# Fitting a minibinder to a DJ-1/PfpI domain

A methionine stands at the very start of the target chain, opening a β-strand whose backbone is available to pair with a partner. The target is a DJ-1/PfpI domain-containing protein from an Alphaproteobacteria bacterium, and the binder is a 76-residue minibinder. Every structure and outcome here is a computational prediction, and none comes from an assay.

Target sequence: MLVLPGGVKALEKLRQEKHVPAFIARWNERRKPIASTCHGAQLLISAKVAKGRKLSAYYSIEDDVNNAGAQYVNAPFVVDGNLVSSPHYQWMGEWMNAAIDLARKA

Starting binder: DDDDAVLIRIIIIVYDDDDDDDDDDDDGIRIYVFTAKVSKSPSSRLETARRVWPYMQGEADDDVEIPSLKQLSELQ

Modelled complex:
Amino acid sequence: MLVLPGGVKALEKLRQEKHVPAFIARWNERRKPIASTCHGAQLLISAKVAKGRKLSAYYSIEDDVNNAGAQYVNAPFVVDGNLVSSPHYQWMGEWMNAAIDLARKA
Amino acid sequence: DDDDAVLIRIIIIVYDDDDDDDDDDDDGIRIYVFTAKVSKSPSSRLETARRVWPYMQGEADDDVEIPSLKQLSELQ
């Protein structure tokens, strides 16, 4: 299971390191579990794996998510295939429980 | 009983500001890799979640593997 915990500075540094988006893309191509929260969704955008997906992300980047061709959903967590996403740390328990459950079944 | 447990490999990619004062190859990026044993029980999932939470809060422990960024593409 790949966990993308978010954070604005983390996102900005990680998305510029070409190995990171490339790894996320390969991880997703094998349909392995991904758990993203907060700004972690922008790493999915940089990896070009957000298009056509339902996902949640930090409330301030709804337009970024939609413009990337995804469907933004404001919910405690969102499951879309191998992706479990959440908008904020306040939902950490719900999000991580859903992600672990998905990873156990994969 | 615990015979339904599975091993899941957990990879966490984070950034730690406090380590960003030298050459910018590493730049405070941290990659944590560990294996968790997870059964169908709710307590097993909660225990696994409790292992993940410190890394999300920047309070990582030292019993995990931390590969270099160049090795990230080789993780499976």

In the starting model, the binder's first strand lies alongside the target's, with backbone hydrogen bonds to target Met1 and Val3. The binder's first helix covers target Met92, Met96 and Ile100, while its second meets target Glu17, Val20 and Phe23. Each mutant is built on the running best, initially this design, and compared with it.

## Pro54Arg and Ser73Pro

The short version for Pro54Arg with Ser73Pro: likely better binding. Binder position 54, in the first helix, makes no lasting target contact with either residue. In the second helix, Ser73 grazes target Phe23 and Arg26, and proline adds a light touch on His19.

Elsewhere, binder Val52 and Met56 gain target Val3 and Trp53 gains Tyr89, though some packing around target Ile100, Asp101 and Arg104 goes. Removing a proline may let the first helix sit better, but neither replacement is tested alone. Both carry forward.

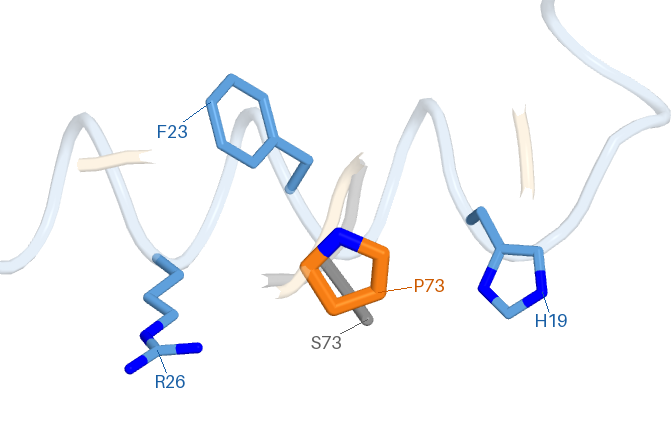
Ser73Pro beside target His19, Phe23 and Arg26, with the old side chain gray, the new one orange and target residues blue. Here and below, any dashes link polar atoms that lie close in one sampled model; the discussion ignores those that don't recur across predictions.

## Ser43Ala

With Ser43Ala, binding is expected to stay about level with the running best. Neither side chain at this position in the binder's first helix engages the target, so the lost hydroxyl has no partner there. Ser43 stays.

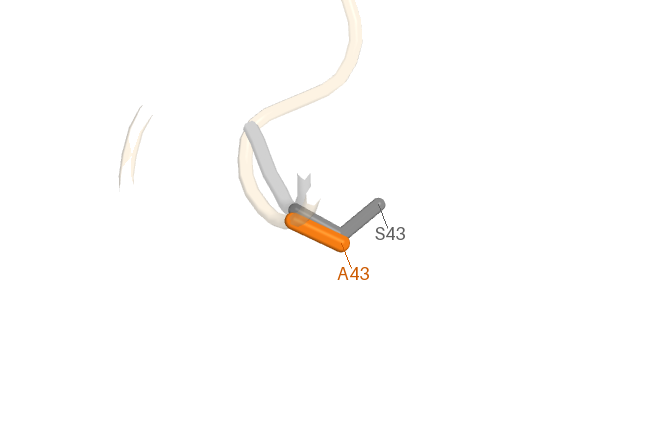
Ser43Ala, with no target residue near enough to draw.

## Asp4Phe, Ile12Phe and Pro73Ser

What Asp4Phe, Ile12Phe and Pro73Ser together produce is weaker predicted binding. Binder loop position 4 keeps its backbone hydrogen bond to target Arg104, and Ser73 brushes only Arg26. In the first strand, Ile12 rests against target Val3 and Pro5, whereas phenylalanine keeps only Val3.

Binder Ile13 gains packing but loses its backbone pairing with target Val3, and Val52 and Met56 lose Val3 too. The ring may be prying the strands apart, although the blame cannot be separated. All three replacements are dropped.

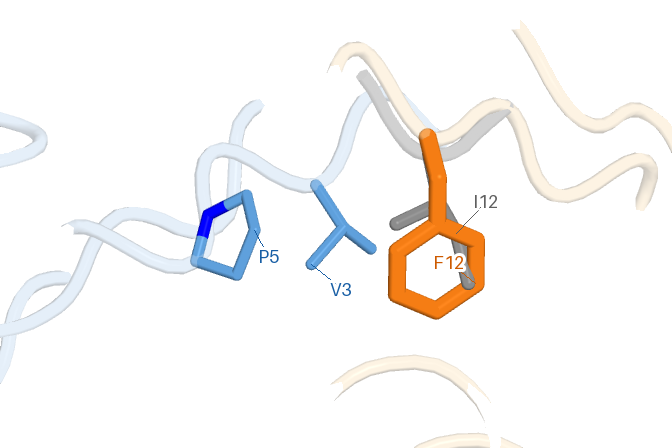
Ile12Phe beside target Val3 and Pro5.

## Leu72Arg

Were the binder to take on Leu72Arg, the predicted result would be a loss of binding. Leu72, in the second helix, nestles against target His19, Val20 and Phe23, while arginine finds no stable contact. This largely nonpolar patch probably offers little to repay burying a charge. Binder Ile13 picks up target Phe23, apparently not enough to compensate, and leucine stays.

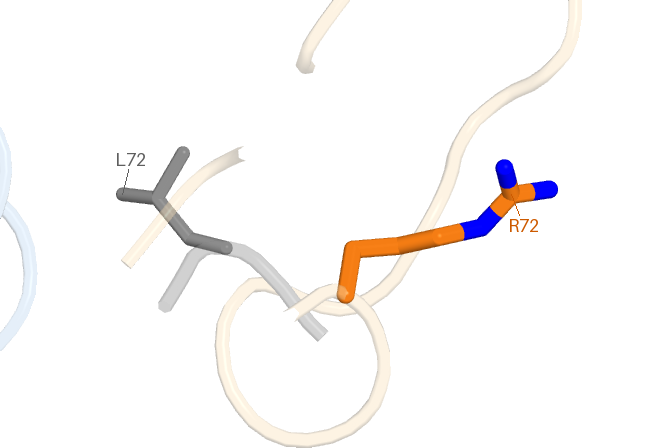
Leu72Arg, with the old binder laid onto the new pose and no target residue near enough to draw.

## Asp17Gly, Arg45Leu and Leu72Ile

In the mutant combining Asp17Gly, Arg45Leu and Leu72Ile, the modelled bond with the target is weaker than in the running best. Glycine removes the salt bridge from binder loop residue Asp17 to target Lys9. In the first helix, Leu45 still touches target Ile100 and avoids the like charge of Arg104, but gives up arginine's hydrogen bond to Asn97 and salt bridge to Asp101.

Ile72, branched closer to the backbone than leucine, keeps target Phe23 but loses His19 and Val20. Any of these losses could matter, and none of the replacements is kept.

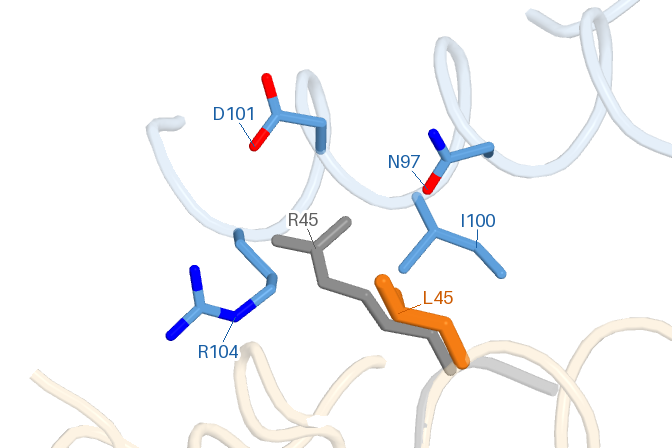
Arg45Leu among target Asn97, Ile100, Asp101 and Arg104.

## Ser39Asn

The short version for Ser39Asn: likely no change. Both small polar side chains merely skim target Arg104 from a binder loop, and the amide finds no new partner. Serine is retained.

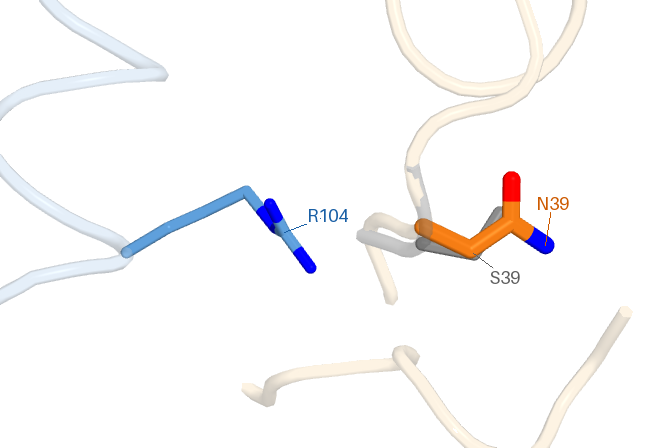
Ser39Asn near target Arg104.

## Ile8Val

Once Ile8Val is in place, binding is expected to remain roughly that of the running best. Ile8, in the binder's first strand, leans on target Ala103 and Arg104, while the shorter valine reaches only Ala103. The extra contact seems to be worth little, and Ile8 stays.

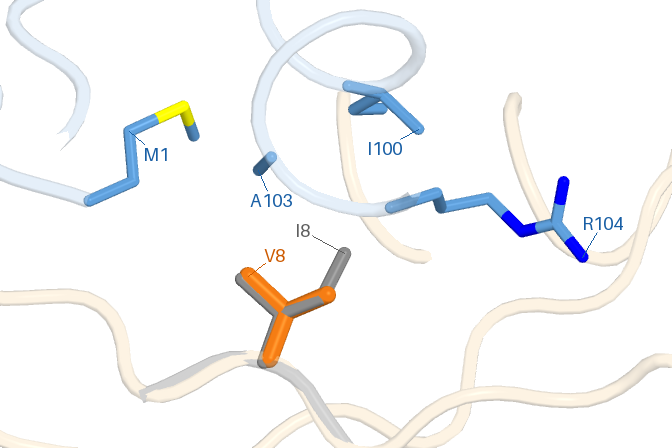
Ile8Val with target Met1, Ile100, Ala103 and Arg104.

## Arg9Glu and Asp20Thr

Arg9Glu with Asp20Thr produces essentially unaltered binding in the prediction. Binder strand position 9 pairs with target Met1 through its backbone, so the bond survives the charge reversal. In the loop, Thr20 loses the aspartate's salt bridge to target Lys9, perhaps cheaply because binder Asp17 also serves that lysine. Binder Val14 slips off target Pro5 as well. Neither replacement is kept.

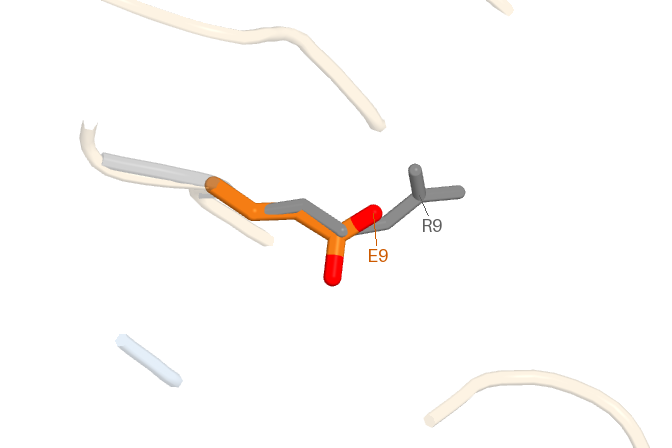
Arg9Glu, with no target residue near enough to draw.

## Asp4Trp, Ile12Tyr and Val52Tyr

Were the binder to adopt Asp4Trp, Ile12Tyr and Val52Tyr, predicted binding would fall sharply. The mutant cannot be placed reliably on the target, so its contacts are unknown.

In the running best, binder Asp4 bonds to target Arg104 through its backbone, Ile12 touches Val3 and Pro5, and Val52 fits against Val3, Met92 and Met96. Two tyrosines converging on target Val3 could plausibly overfill the core, but this is inference, and the tryptophan may contribute. The set is discarded.

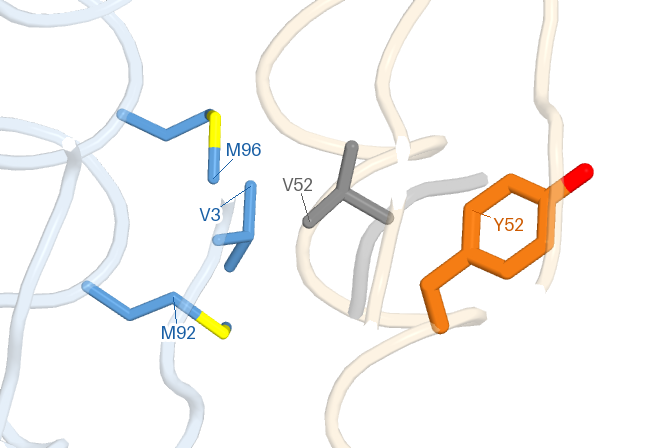
Val52Tyr with target Val3, Met92 and Met96.

## Asp17Asn, Leu69Gln and Leu75Val

With Asp17Asn, Leu69Gln and Leu75Val, the bond with the target is predicted to be weaker than in the running best. Neutral Asn17 only grazes target Lys9, ending the salt bridge. In the binder's second helix, Gln69 loses the leucine's contacts with target Glu17 and His19.

In the binder's tail, Val75 keeps target Phe23 and adds Arg26, Trp27, Arg30 and Lys32, including a backbone hydrogen bond to Arg30. Those gains apparently fail to offset the losses, a reminder that more contacts need not mean a better design. Nothing carries forward.

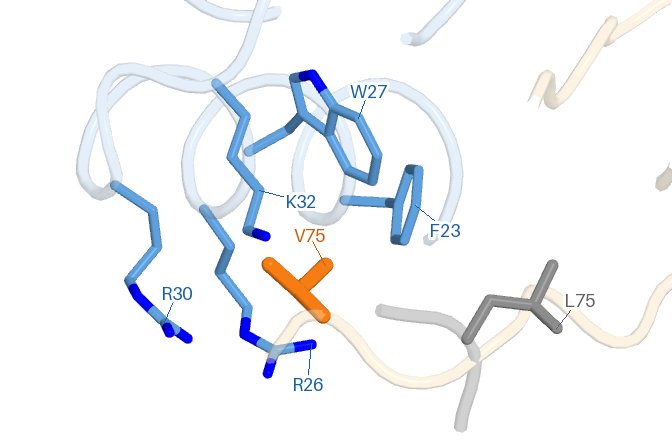
Leu75Val near target Phe23, Arg26, Trp27, Arg30 and Lys32, with the old binder laid onto the new pose.

## Asp4Met

The short version for Asp4Met: probably no difference in binding. Binder position 4 holds target Arg104 through its backbone, which methionine does just as aspartate does. The negative charge therefore looks dispensable, though Asp4 stays.

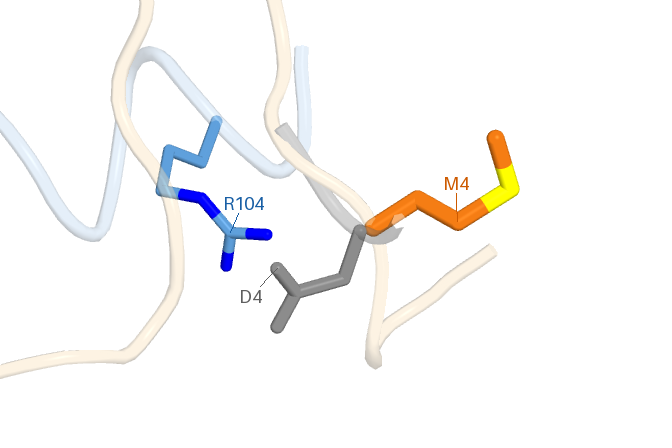
Asp4Met beside target Arg104.

## Arg30Lys, Asp62Pro and Pro67Leu

Once Arg30Lys, Asp62Pro and Pro67Leu are made, binding is expected to increase relative to the running best. These binder positions lie in the second strand, a loop and the third strand, and none holds onto the target before or after. Binder Val14 even loses target Pro5, and Val52 loses Val3.

The contacts do not explain the gain. Proline restricts loops and fits poorly within strands, so the binder's own fold may benefit. All three carry forward.

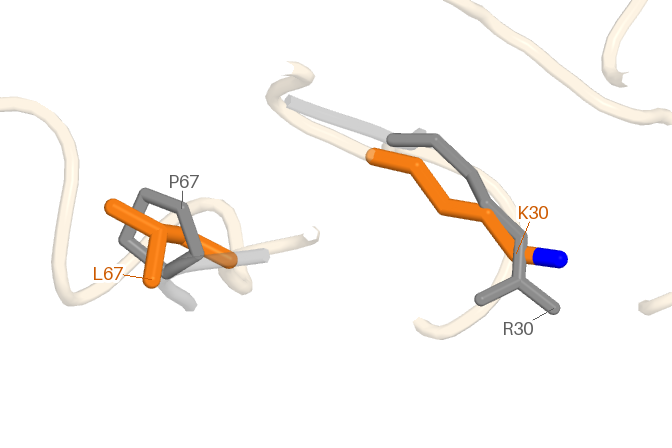
Arg30Lys and Pro67Leu, with no target residue near enough to draw.

## Leu69Ala

What Leu69Ala produces is tighter predicted binding. Alanine keeps the leucine's contact with target Glu17, and the gains appear elsewhere: binder Ile13 reaches target Leu4 and Val20, and binder Asp20 forms a salt bridge with Lys13.

A smaller side chain on the second helix may let its surroundings settle closer to the target, room that the earlier glutamine would not provide. Ala69 joins the running best.

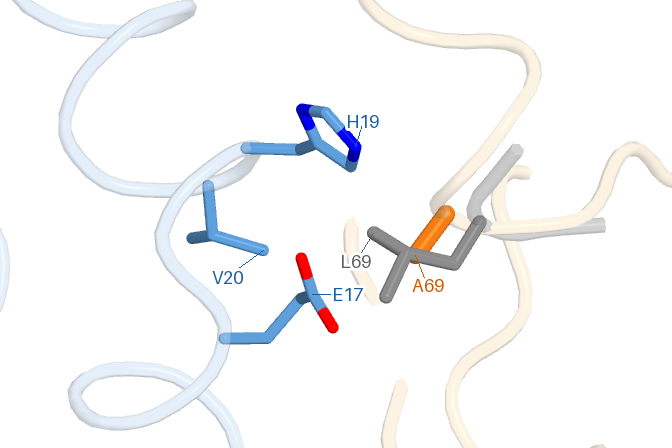
Leu69Ala with target Glu17, His19 and Val20.

## Leu72Tyr and Gln76Glu

Were the binder to take on Leu72Tyr and Gln76Glu, a loss of binding would be expected. Tyr72 keeps target Phe23 but loses His19, Val20 and a backbone hydrogen bond to Arg26. The binder's last residue shifts its glancing contacts from target Trp27, Arg30 and Lys32 to His19 and Arg26.

Binder Ile13 also trades target Leu4 and Val20 for Phe23. Tyrosine is not tested alone, but like arginine and isoleucine it seems unable to reproduce leucine's fit. Both replacements are dropped.

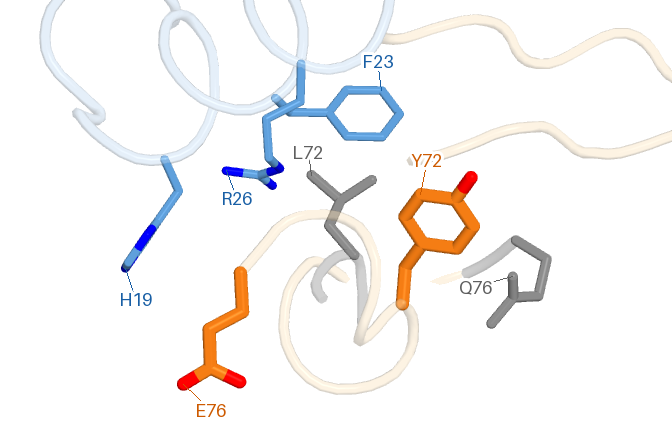
Leu72Tyr and Gln76Glu near target His19, Phe23 and Arg26, with the old binder laid onto the new pose.

## Lys40Asn, Leu46Ala and Asp63Gly

In the Lys40Asn, Leu46Ala and Asp63Gly mutant, the computed bond with the target is about as strong as in the running best. Binder loop position 40 only brushes target Arg104 either way, while helix position 46 and loop position 63 stay out of contact. Binder Arg45 gains a hydrogen bond to the backbone of target Asn97, without evident benefit. The running best stands.

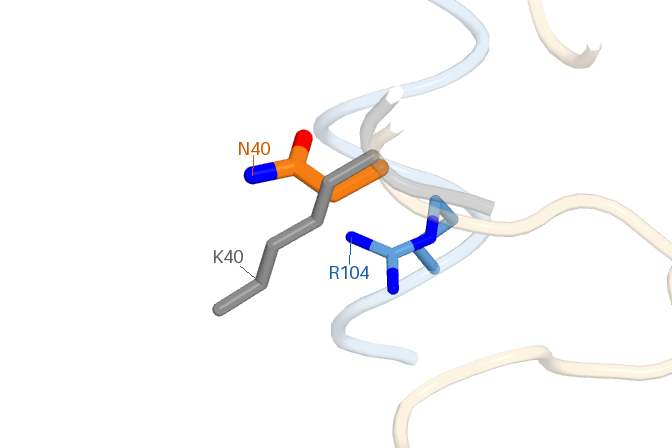
Lys40Asn near target Arg104.

## Glu47Ala

The short version for Glu47Ala: binding likely unchanged. This position in the binder's first helix has no regular target partner as either residue, so removing its charge breaks nothing at the interface. Glu47 stays.

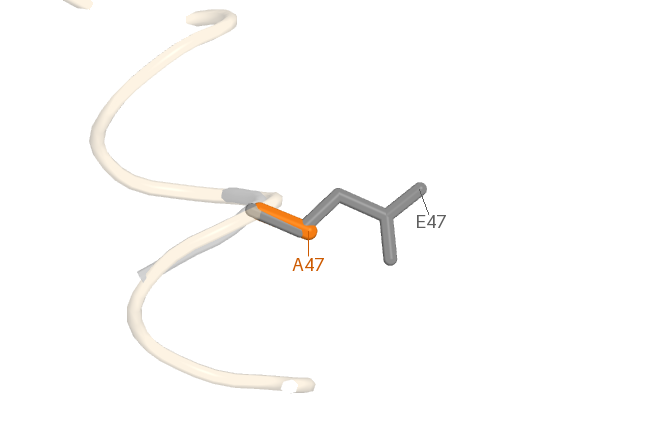
Glu47Ala, with no target residue near enough to draw.

## Asp18Asn and Gly28Asn

With Asp18Asn and Gly28Asn, binding is expected to hold about level. Neither binder loop position engages the target before or after. Binder Tyr15 gains target Leu14 while Asp20 loses its salt bridge to Lys13, changes that may offset each other or simply be minor. Neither replacement is kept.

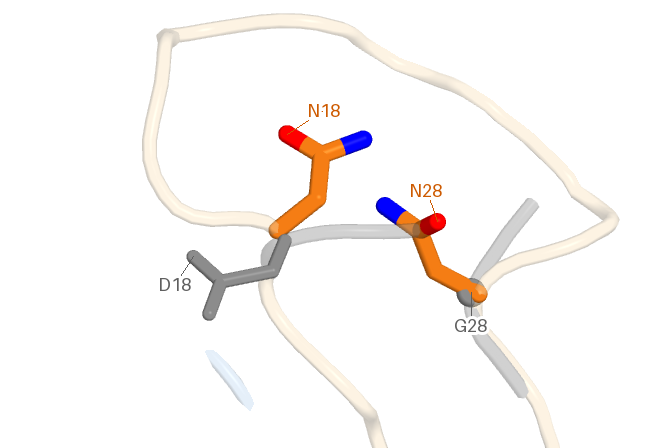
Asp18Asn and Gly28Asn, with no target residue near enough to draw.

## The resulting design

The overall best carries Arg30Lys, Pro54Arg, Asp62Pro, Pro67Leu, Leu69Ala and Ser73Pro. It is predicted to bind far better than the starting design, with a confidently modelled interface.

Final binder: DDDDAVLIRIIIIVYDDDDDDDDDDDDGIKIYVFTAKVSKSPSSRLETARRVWRYMQGEADPDVEILSAKQLPELQ

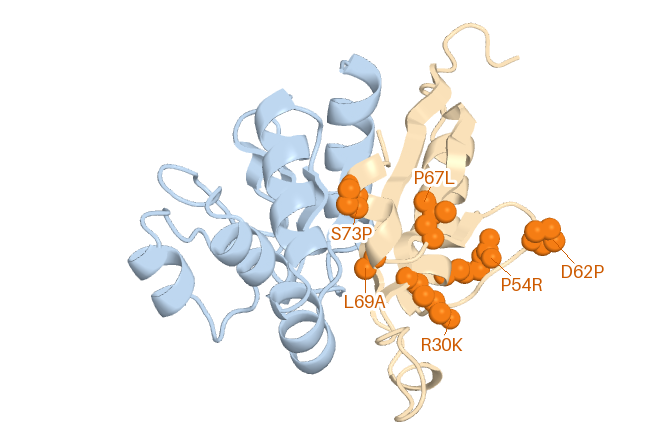
The whole final complex, with the target pale blue, the binder pale orange and side chains that differ from the start as orange spheres.

## What this target wants from a binder

The predictions favor a strand that pairs with target Met1 and Val3 through binder positions 9, 11 and 13, with aliphatic side chains at 11 to 13. Beside it, binder Val52, Trp53 and Met56 cover the hydrophobic surface formed by target Val3, Pro5, Tyr89, Met92, Trp95 and Met96. Aromatic rings at binder positions 12 and 52 look risky, although they appear only alongside other replacements.

On the second helix, the models favor leucine at 72, against target His19, Val20 and Phe23, and a small alanine at 69. Arginine at 72 is the clearest thing to avoid, and mutants carrying isoleucine or tyrosine there also fare worse.

At the rim, the predictions support keeping an acid at binder 17 for target Lys9 and arginine at 45 for Asn97 and Asp101, though neither is tested in isolation. Binder positions 4, 8, 9, 39, 43 and 47 look more forgiving. Positions away from the target still deserve attention, since one predicted gain comes entirely from replacements that make no lasting contact with it.